Mutating a minibinder against a HIT domain-containing protein

The target is a HIT domain-containing protein from Phycisphaerae.

Target sequence: MLNEHVVHMDDLAIARQERVFAEVARVARVVRAASLRHRWGNDIQAPRINYECLGNVVQHVHWHVVPRHANDPTPKATVWGWTPEQLQGDATPQQRAGIAAILREMLKAST

Starting binder sequence: FKNEEDLFAYAVRKFAPEIPEPDDDGLLYILVMVPDPSKKGHPYEPVLIVIDLDTDEFYVYPV

Modelled complex:
Amino acid sequence: MLNEHVVHMDDLAIARQERVFAEVARVARVVRAASLRHRWGNDIQAPRINYECLGNVVQHVHWHVVPRHANDPTPKATVWGWTPEQLQGDATPQQRAGIAAILREMLKAST
Amino acid sequence: FKNEEDLFAYAVRKFAPEIPEPDDDGLLYILVMVPDPSKKGHPYEPVLIVIDLDTDEFYVYPV
């Protein structure tokens, strides 16, 4: 289980803060590119990214990267107001592995 | 899962045995939401990405 050693972004040294944001942005760029390339969400252009750094439950610092698609049910609100049935997918383990493989490959290729 | 924070907690718990030194402050945790390609609409499939900021290795876990 994560301990609570690094609770806030401002607990990090400045260079580490800069590196974290650069990495979060790199992940977001990959998610935008993958979403467009693979038509995730039926995108005809790269989606906007919602970035979240909350920490209300697990207090070790972490980020959420959430692509927002043109046909989202409430496009101007966060996805976390959706019902569980609206939010949760039911892809097979093989489909989930395929998604992870795409992200893994594209993260490796990104600079 | 009820919200993004419960989902993150679940993801870390599920993959904690596979994450080297999961409490290390050199590990950056990012939960990515990917639309489920198998459904109409666009419900999400979560993916946990862990980046080791000291080595540049990264790990991708389908949640």

All structures and effects described here come from computational prediction, and none has been measured.

Bearing the P35R+K40R substitutions, the binder is predicted to bind the target more strongly. Binder P35, in a loop, rests against target W40, G41 and H69. Arginine gives up W40 but hydrogen bonds to the backbones of G41 and N71 and forms a salt bridge with D72. Binder position 40 makes no lasting contact as either residue, so the new polar bonds at 35 are the likelier cause. Both mutations enter the working design.

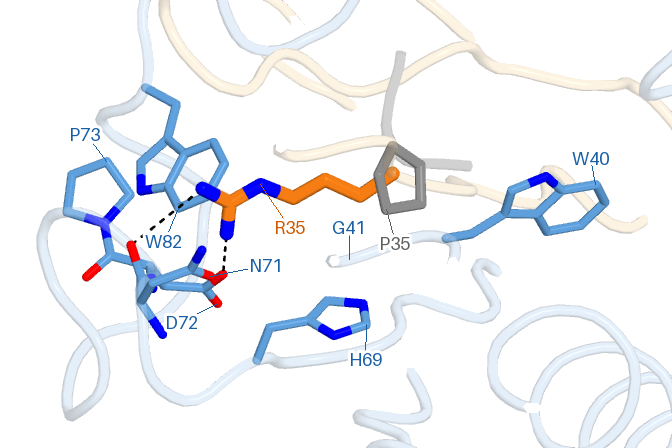
P35R near target W40, G41, H69, N71 and D72, with the old side chain gray, the new one orange and target residues blue. Here and below, any dashes link polar atoms that lie close in one sampled model; the text goes by what most predictions agree on, which may be fewer bonds.

Variant A16L+L31F gives a predicted loss of affinity and is set aside. In the binder helix, A16 touches target M1, a contact leucine does not keep. Binder L31 lies in the first strand, pairing its backbone with target W63 and V65 and packing against H64. Phenylalanine retains all this and adds H62, so the local contacts do not readily explain the loss.

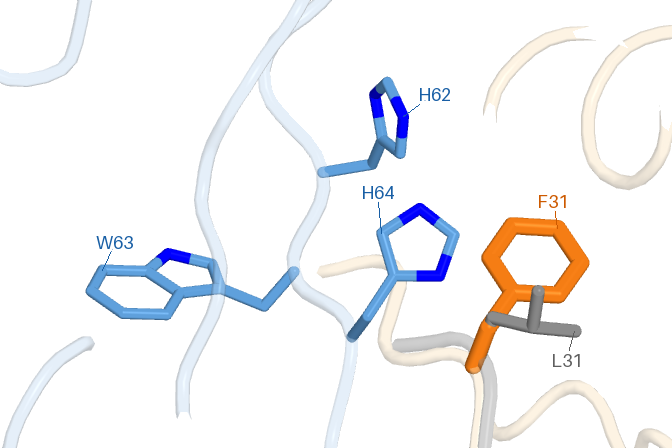
L31F beside target H62, W63 and H64.

With F1M+N3L+V32Y applied, predicted binding is sharply reduced, and the working design stays as it is. At the binder's N terminus, M1 keeps target P84 but loses L87, while L3 trades W80 for P84 and L87. In the first strand, V32 touches only target V31, whereas tyrosine also reaches W40, V65, P67 and L103 and hydrogen bonds to S35. More contact need not mean a better fit: the ring may crowd the paired strands, although the terminal mutations could also be responsible.

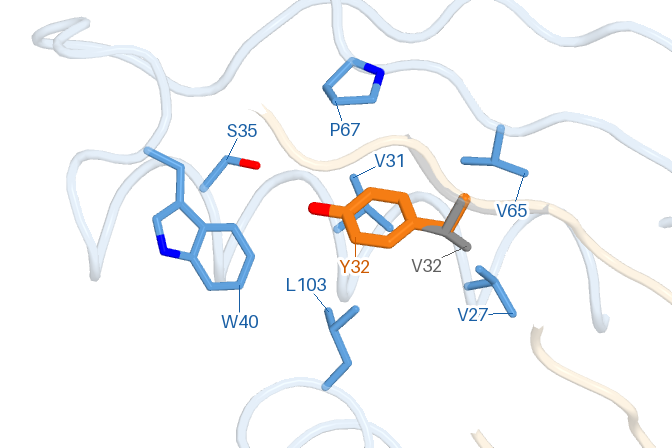
V32Y among target V31, S35, W40, V65, P67 and L103.

Once F8R+P37E is made, the modelled interaction is undermined, so neither mutation is kept. Binder F8 projects from the helix onto target L2, V58 and H62, a largely nonpolar patch where arginine finds no stable partner. Binder P37 lies against target W40, G41 and N42, while glutamate only grazes R39 and N42. Both changes replace a packed ring with a flexible, charged chain, and either could be costly.

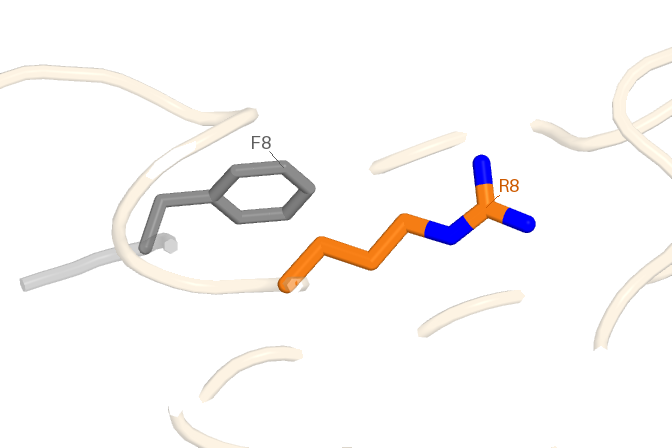
F8R, with the old binder overlaid on the new pose and no target residue near enough to draw.

Introducing V32I+L53D brings a decline in predicted binding, and the pair is dropped. Isoleucine extends the reach of binder position 32 from target V31 to V65 and L103. Binder L53, in a loop, packs along target R16 and R19, and aspartate forms salt bridges with both but loses the packing and backbone hydrogen bond to R19. Exposed salt bridges may repay little of the cost of shedding water, or the extra bulk at 32 may be unwelcome.

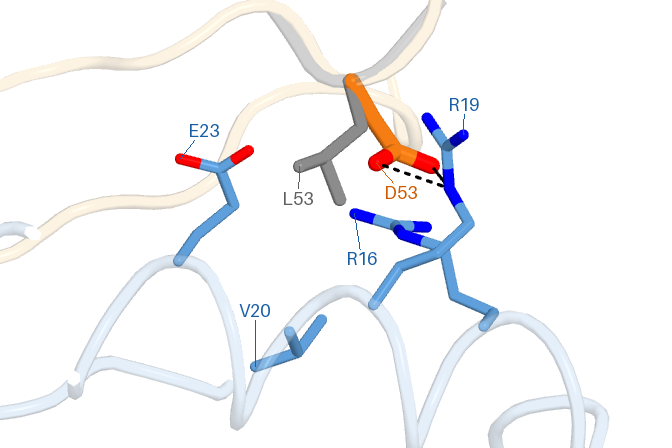
L53D near target R16, R19, V20 and E23.

The binder bearing F8L+Y29V is expected to bind less strongly, leaving the working design unchanged. Leucine at binder position 8 still meets target V58 and H62, and valine at 29 still pairs its backbone with W63. Neither smaller side chain reaches target L2, as both aromatic rings do. Uncovering this leucine is a plausible reason for the loss.

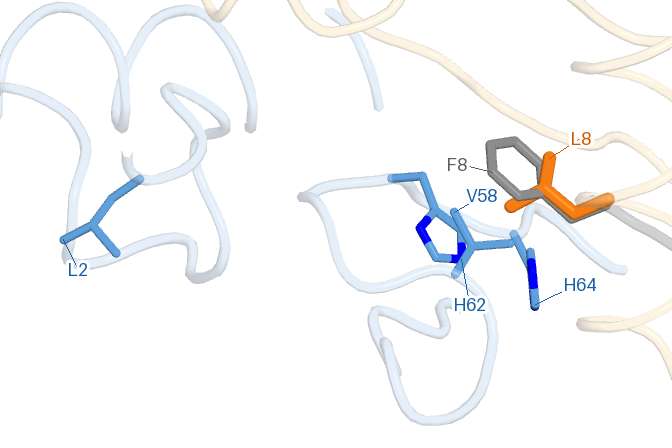
F8L beside target L2, V58, H62 and H64.

Variant I51F+L53F shows roughly the same predicted affinity and is not adopted. Binder I51, in the second strand, only skims target E23, R26 and V27, and phenylalanine settles against E23. Binder F53 keeps the packing on target R16 and R19 and adds V20, but lacks the backbone hydrogen bond to R19. This edge of the interface seems to accept larger nonpolar groups without rewarding them.

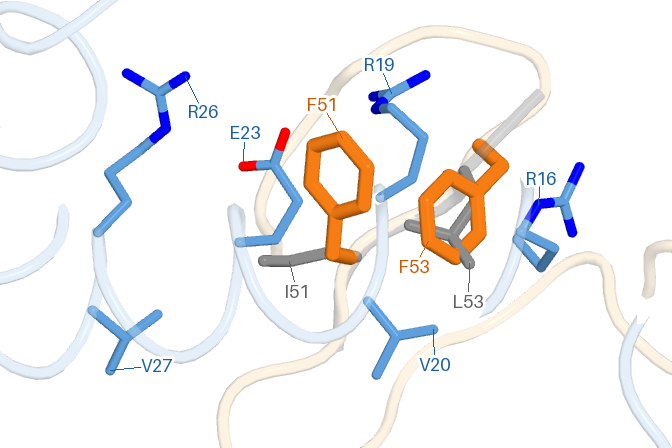
I51F and L53F along target R16, R19, V20, E23, R26 and V27.

With E4P+P22A applied, computed binding is enhanced. Binder E4 packs against target H64 and W80 but sits close to E52, another negative charge. Proline removes that repulsion, keeps the W80 contact and is generally well suited to the first turn of a helix. Binder P22 only brushes target L2 and alanine has no lasting contact, which points to position 4 without proving it. Both mutations join the working design.

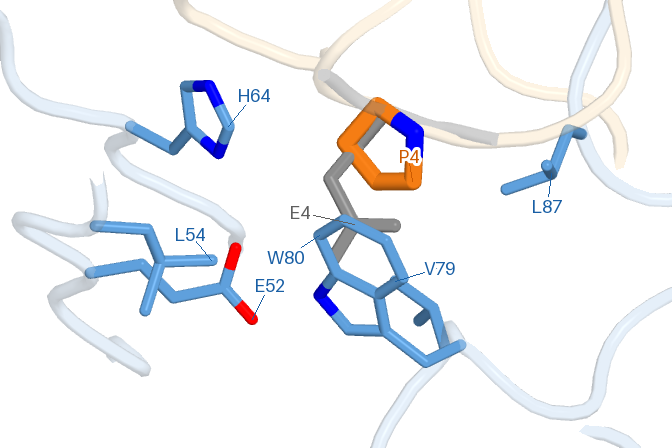
E4P near target E52, L54, H64 and W80.

Once I30K+D56E is made, the predicted interaction is severely weakened, and the variant is discarded. Binder position 56 keeps its salt bridge with target R19. Binder I30, however, normally sits among target V24, V27, W63 and V65, a hydrophobic pocket ill suited to a charge. The pose shifts, and K30 takes over the backbone bonds to W63 and V65 that belong to binder L31. The strand appears to slip by one residue to avoid burying the lysine.

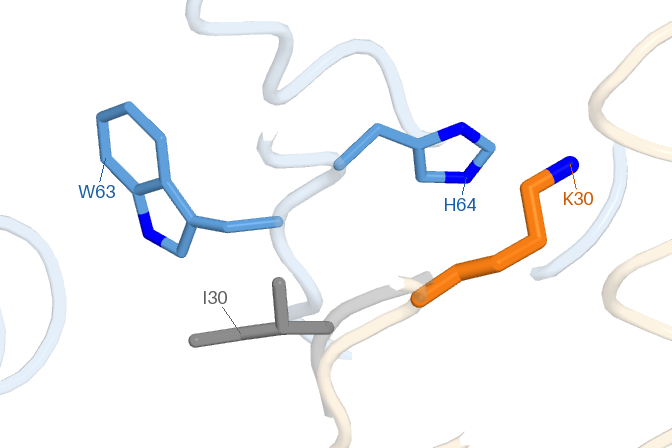
I30K beside target W63 and H64, with the old binder overlaid on the new pose.

Introduce L31F+V32Q+L53T and the result is a steep decline in predicted binding, so none is carried forward. Binder F31 loses the backbone pairing with target W63 and V65, and Q32 leaves target V31. Binder T53 replaces packing on target R16 and R19 with a hydrogen bond to R16. Because the pairing survives L31F in the earlier variant, suspicion falls on the polar glutamine facing a nonpolar surface, alone or in combination.

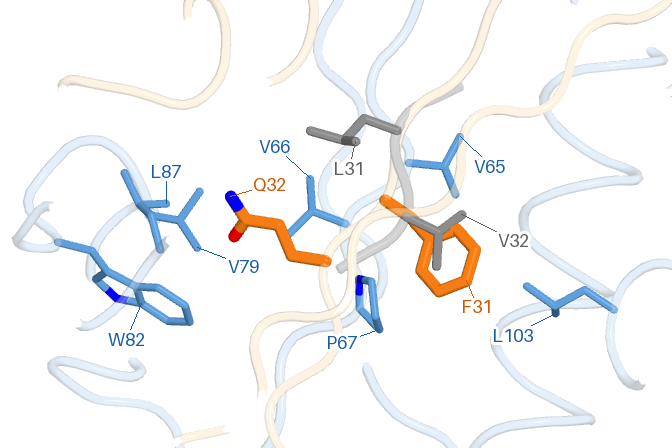
L31F and V32Q near target V65, V66 and P67, with the old binder overlaid on the new pose.

Bearing D36A+P43G+F58S, the binder is predicted to bind more tightly, and all three pass into the working design. Alanine removes the charge of binder D36 from the vicinity of target D90. In the same binder loop, P43 packs on target G89, while glycine only lightly touches Q86 through G89. In the third strand, serine gives up the packing of binder F58 on target R104, L107 and K108. Relief of repulsion and a more pliable loop may outweigh the lost contacts, but the contributions cannot be separated.

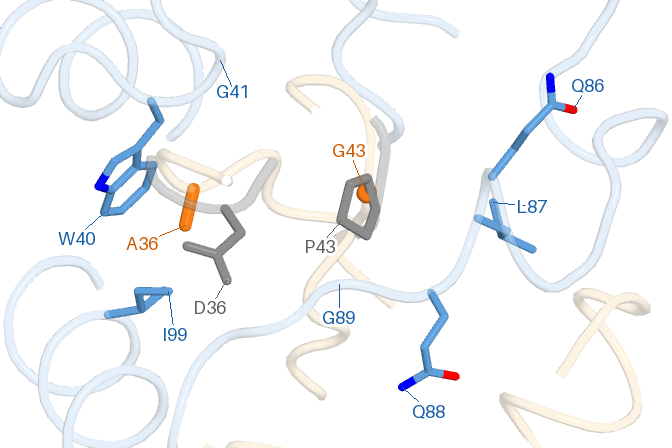
D36A and P43G near target W40, G41 and Q86 through G89.

Variant P4E+D25N+G43E leads to a predicted affinity loss and is not retained. Glutamate at binder position 4 restores the repulsion with target E52. Binder N25 reduces a salt bridge with target R16 to a hydrogen bond, though it adds contact with L12, and binder E43 packs on target Q86 and G89. The less favorable charge pairing at 4 and 25 offers the simplest explanation.

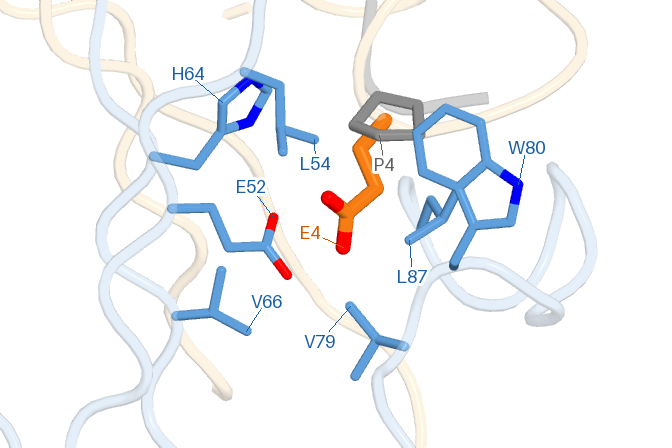
P4E near target E52, L54, H64 and W80.

With P4N+L31M+I49K applied, modelled binding is greatly reduced, and the working design stands. Binder N4 hydrogen bonds to target E52 and H64, and M31 preserves the contacts of leucine. In the second strand, binder I49 packs against target L107. Lysine keeps that contact and forms a salt bridge with E23, but also lies against nonpolar V27 and near positive R26. A partly buried charge is a likely liability, though it is not tested alone.

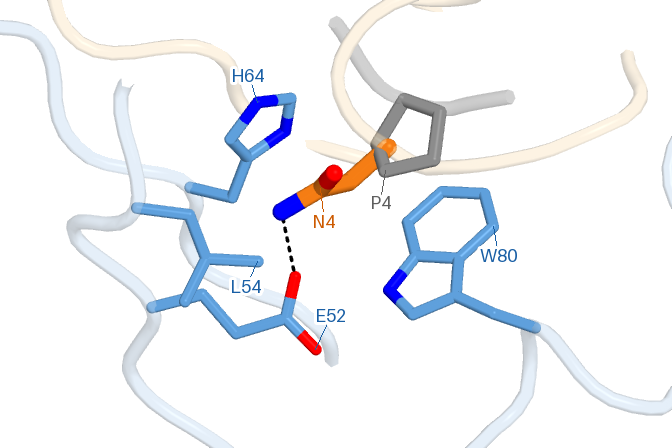
P4N beside target E52, L54, H64 and W80.

Once V34I+Y44F is made, the predicted interaction is essentially preserved, and the working design is not replaced. Binder I34 adds target V31 and L103 to the W40 and I99 contacts of valine. Binder F44, in the long loop, loses tyrosine's packing and hydrogen bond with target P67, yet still lies against V66, V79, W82 and L87. Either the hydroxyl matters little or the two changes offset each other.

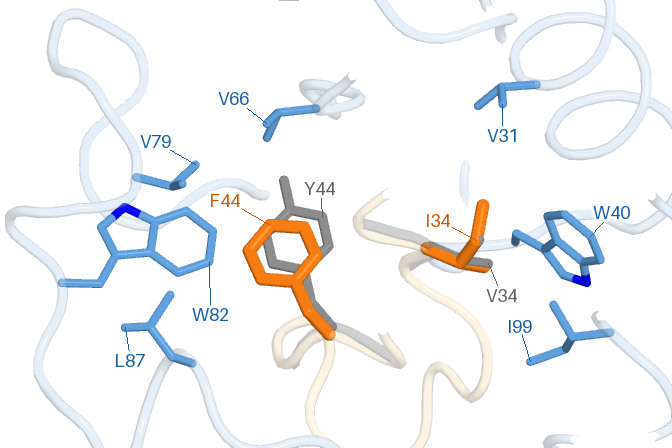
V34I and Y44F among target V31, W40, V66, V79, W82, L87 and I99.

Introducing V12M+Y44R produces no clear shift in predicted binding, and neither is taken up. Binder M12 covers target L2 as valine does. Binder R44 loses packing on target V66, P67 and V79 and approaches positive R68, but gains a salt bridge with D72. It keeps the W82 and L87 contacts and the hydrogen bonds to the backbones of P67, L87 and G89, so gains and losses may balance.

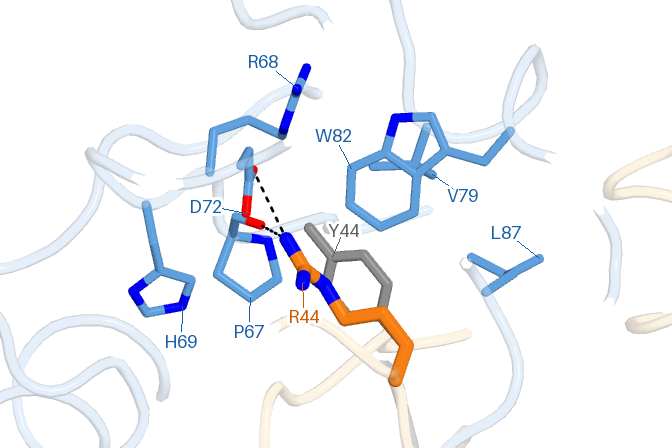
Y44R among target P67, R68, D72, W82 and L87.

The binder bearing P4L+F8S is expected to bind less strongly, and the pair is rejected. Binder L4 keeps target H64 but exchanges W80 for V79 and L87. Binder S8 hydrogen bonds to target H64 while abandoning L2, V58 and H62. As with arginine and leucine at this position, the loss coincides with giving up phenylalanine's coverage of that patch.

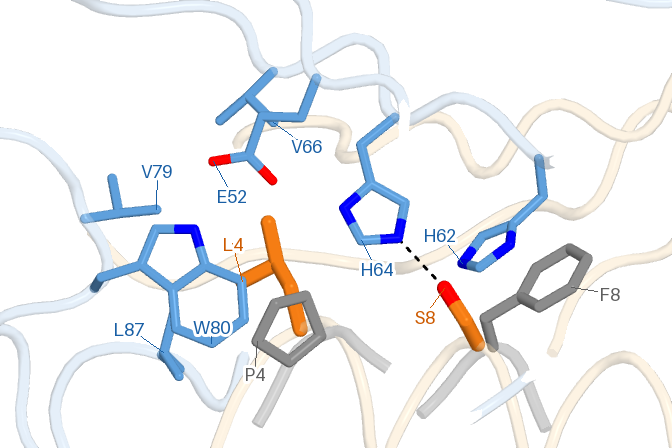
P4L and F8S near target H62, H64, V79, W80 and L87.

The best design overall carries E4P+P22A+P35R+D36A+K40R+P43G+F58S. It is predicted to bind far better than the starting binder, with a confidently modelled interface.

Final binder sequence: FKNPEDLFAYAVRKFAPEIPEADDDGLLYILVMVRAPSKRGHGYEPVLIVIDLDTDESYVYPV

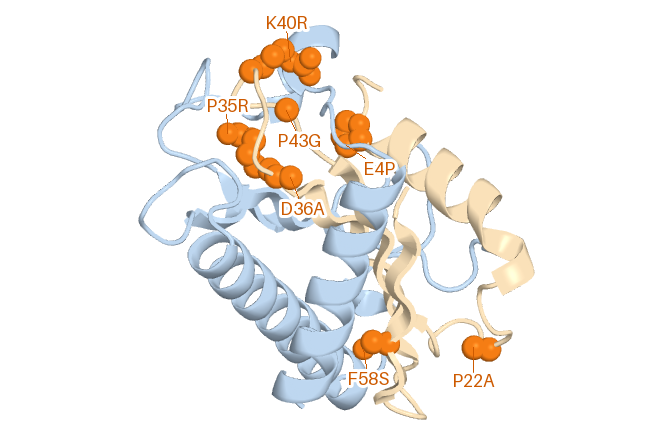
The final complex, with the target pale blue, the binder pale orange and side chains that differ from the start as orange spheres.

The predictions favor a binder whose residues 29 to 33 pair with the target strand at W63 and V65, with isoleucine at 30 in the hydrophobic pocket, leucine at 31 and a small valine at 32. They favor phenylalanine at 8 and tyrosine at 29 over target L2, and nonpolar side chains at 49 and 53. The binder helix does best with proline at 4 beside target W80, and keeps E5 hydrogen bonded to the target's G55 to V58 loop. Binder position 44 accepts tyrosine, phenylalanine or arginine, each maintaining backbone bonds with target L87 and G89.

Around this core, the predictions favor matched charges: arginine at binder 35 toward target D72, aspartate at 25 toward R16, and no acid at 4 or 36, near target E52 and D90. They argue against charged or polar residues at binder positions 30, 32 and 49, and against giving up nonpolar packing at 8 or 53 for a hydrogen bond or salt bridge. Since every variant combines mutations, these preferences for individual positions remain inferences.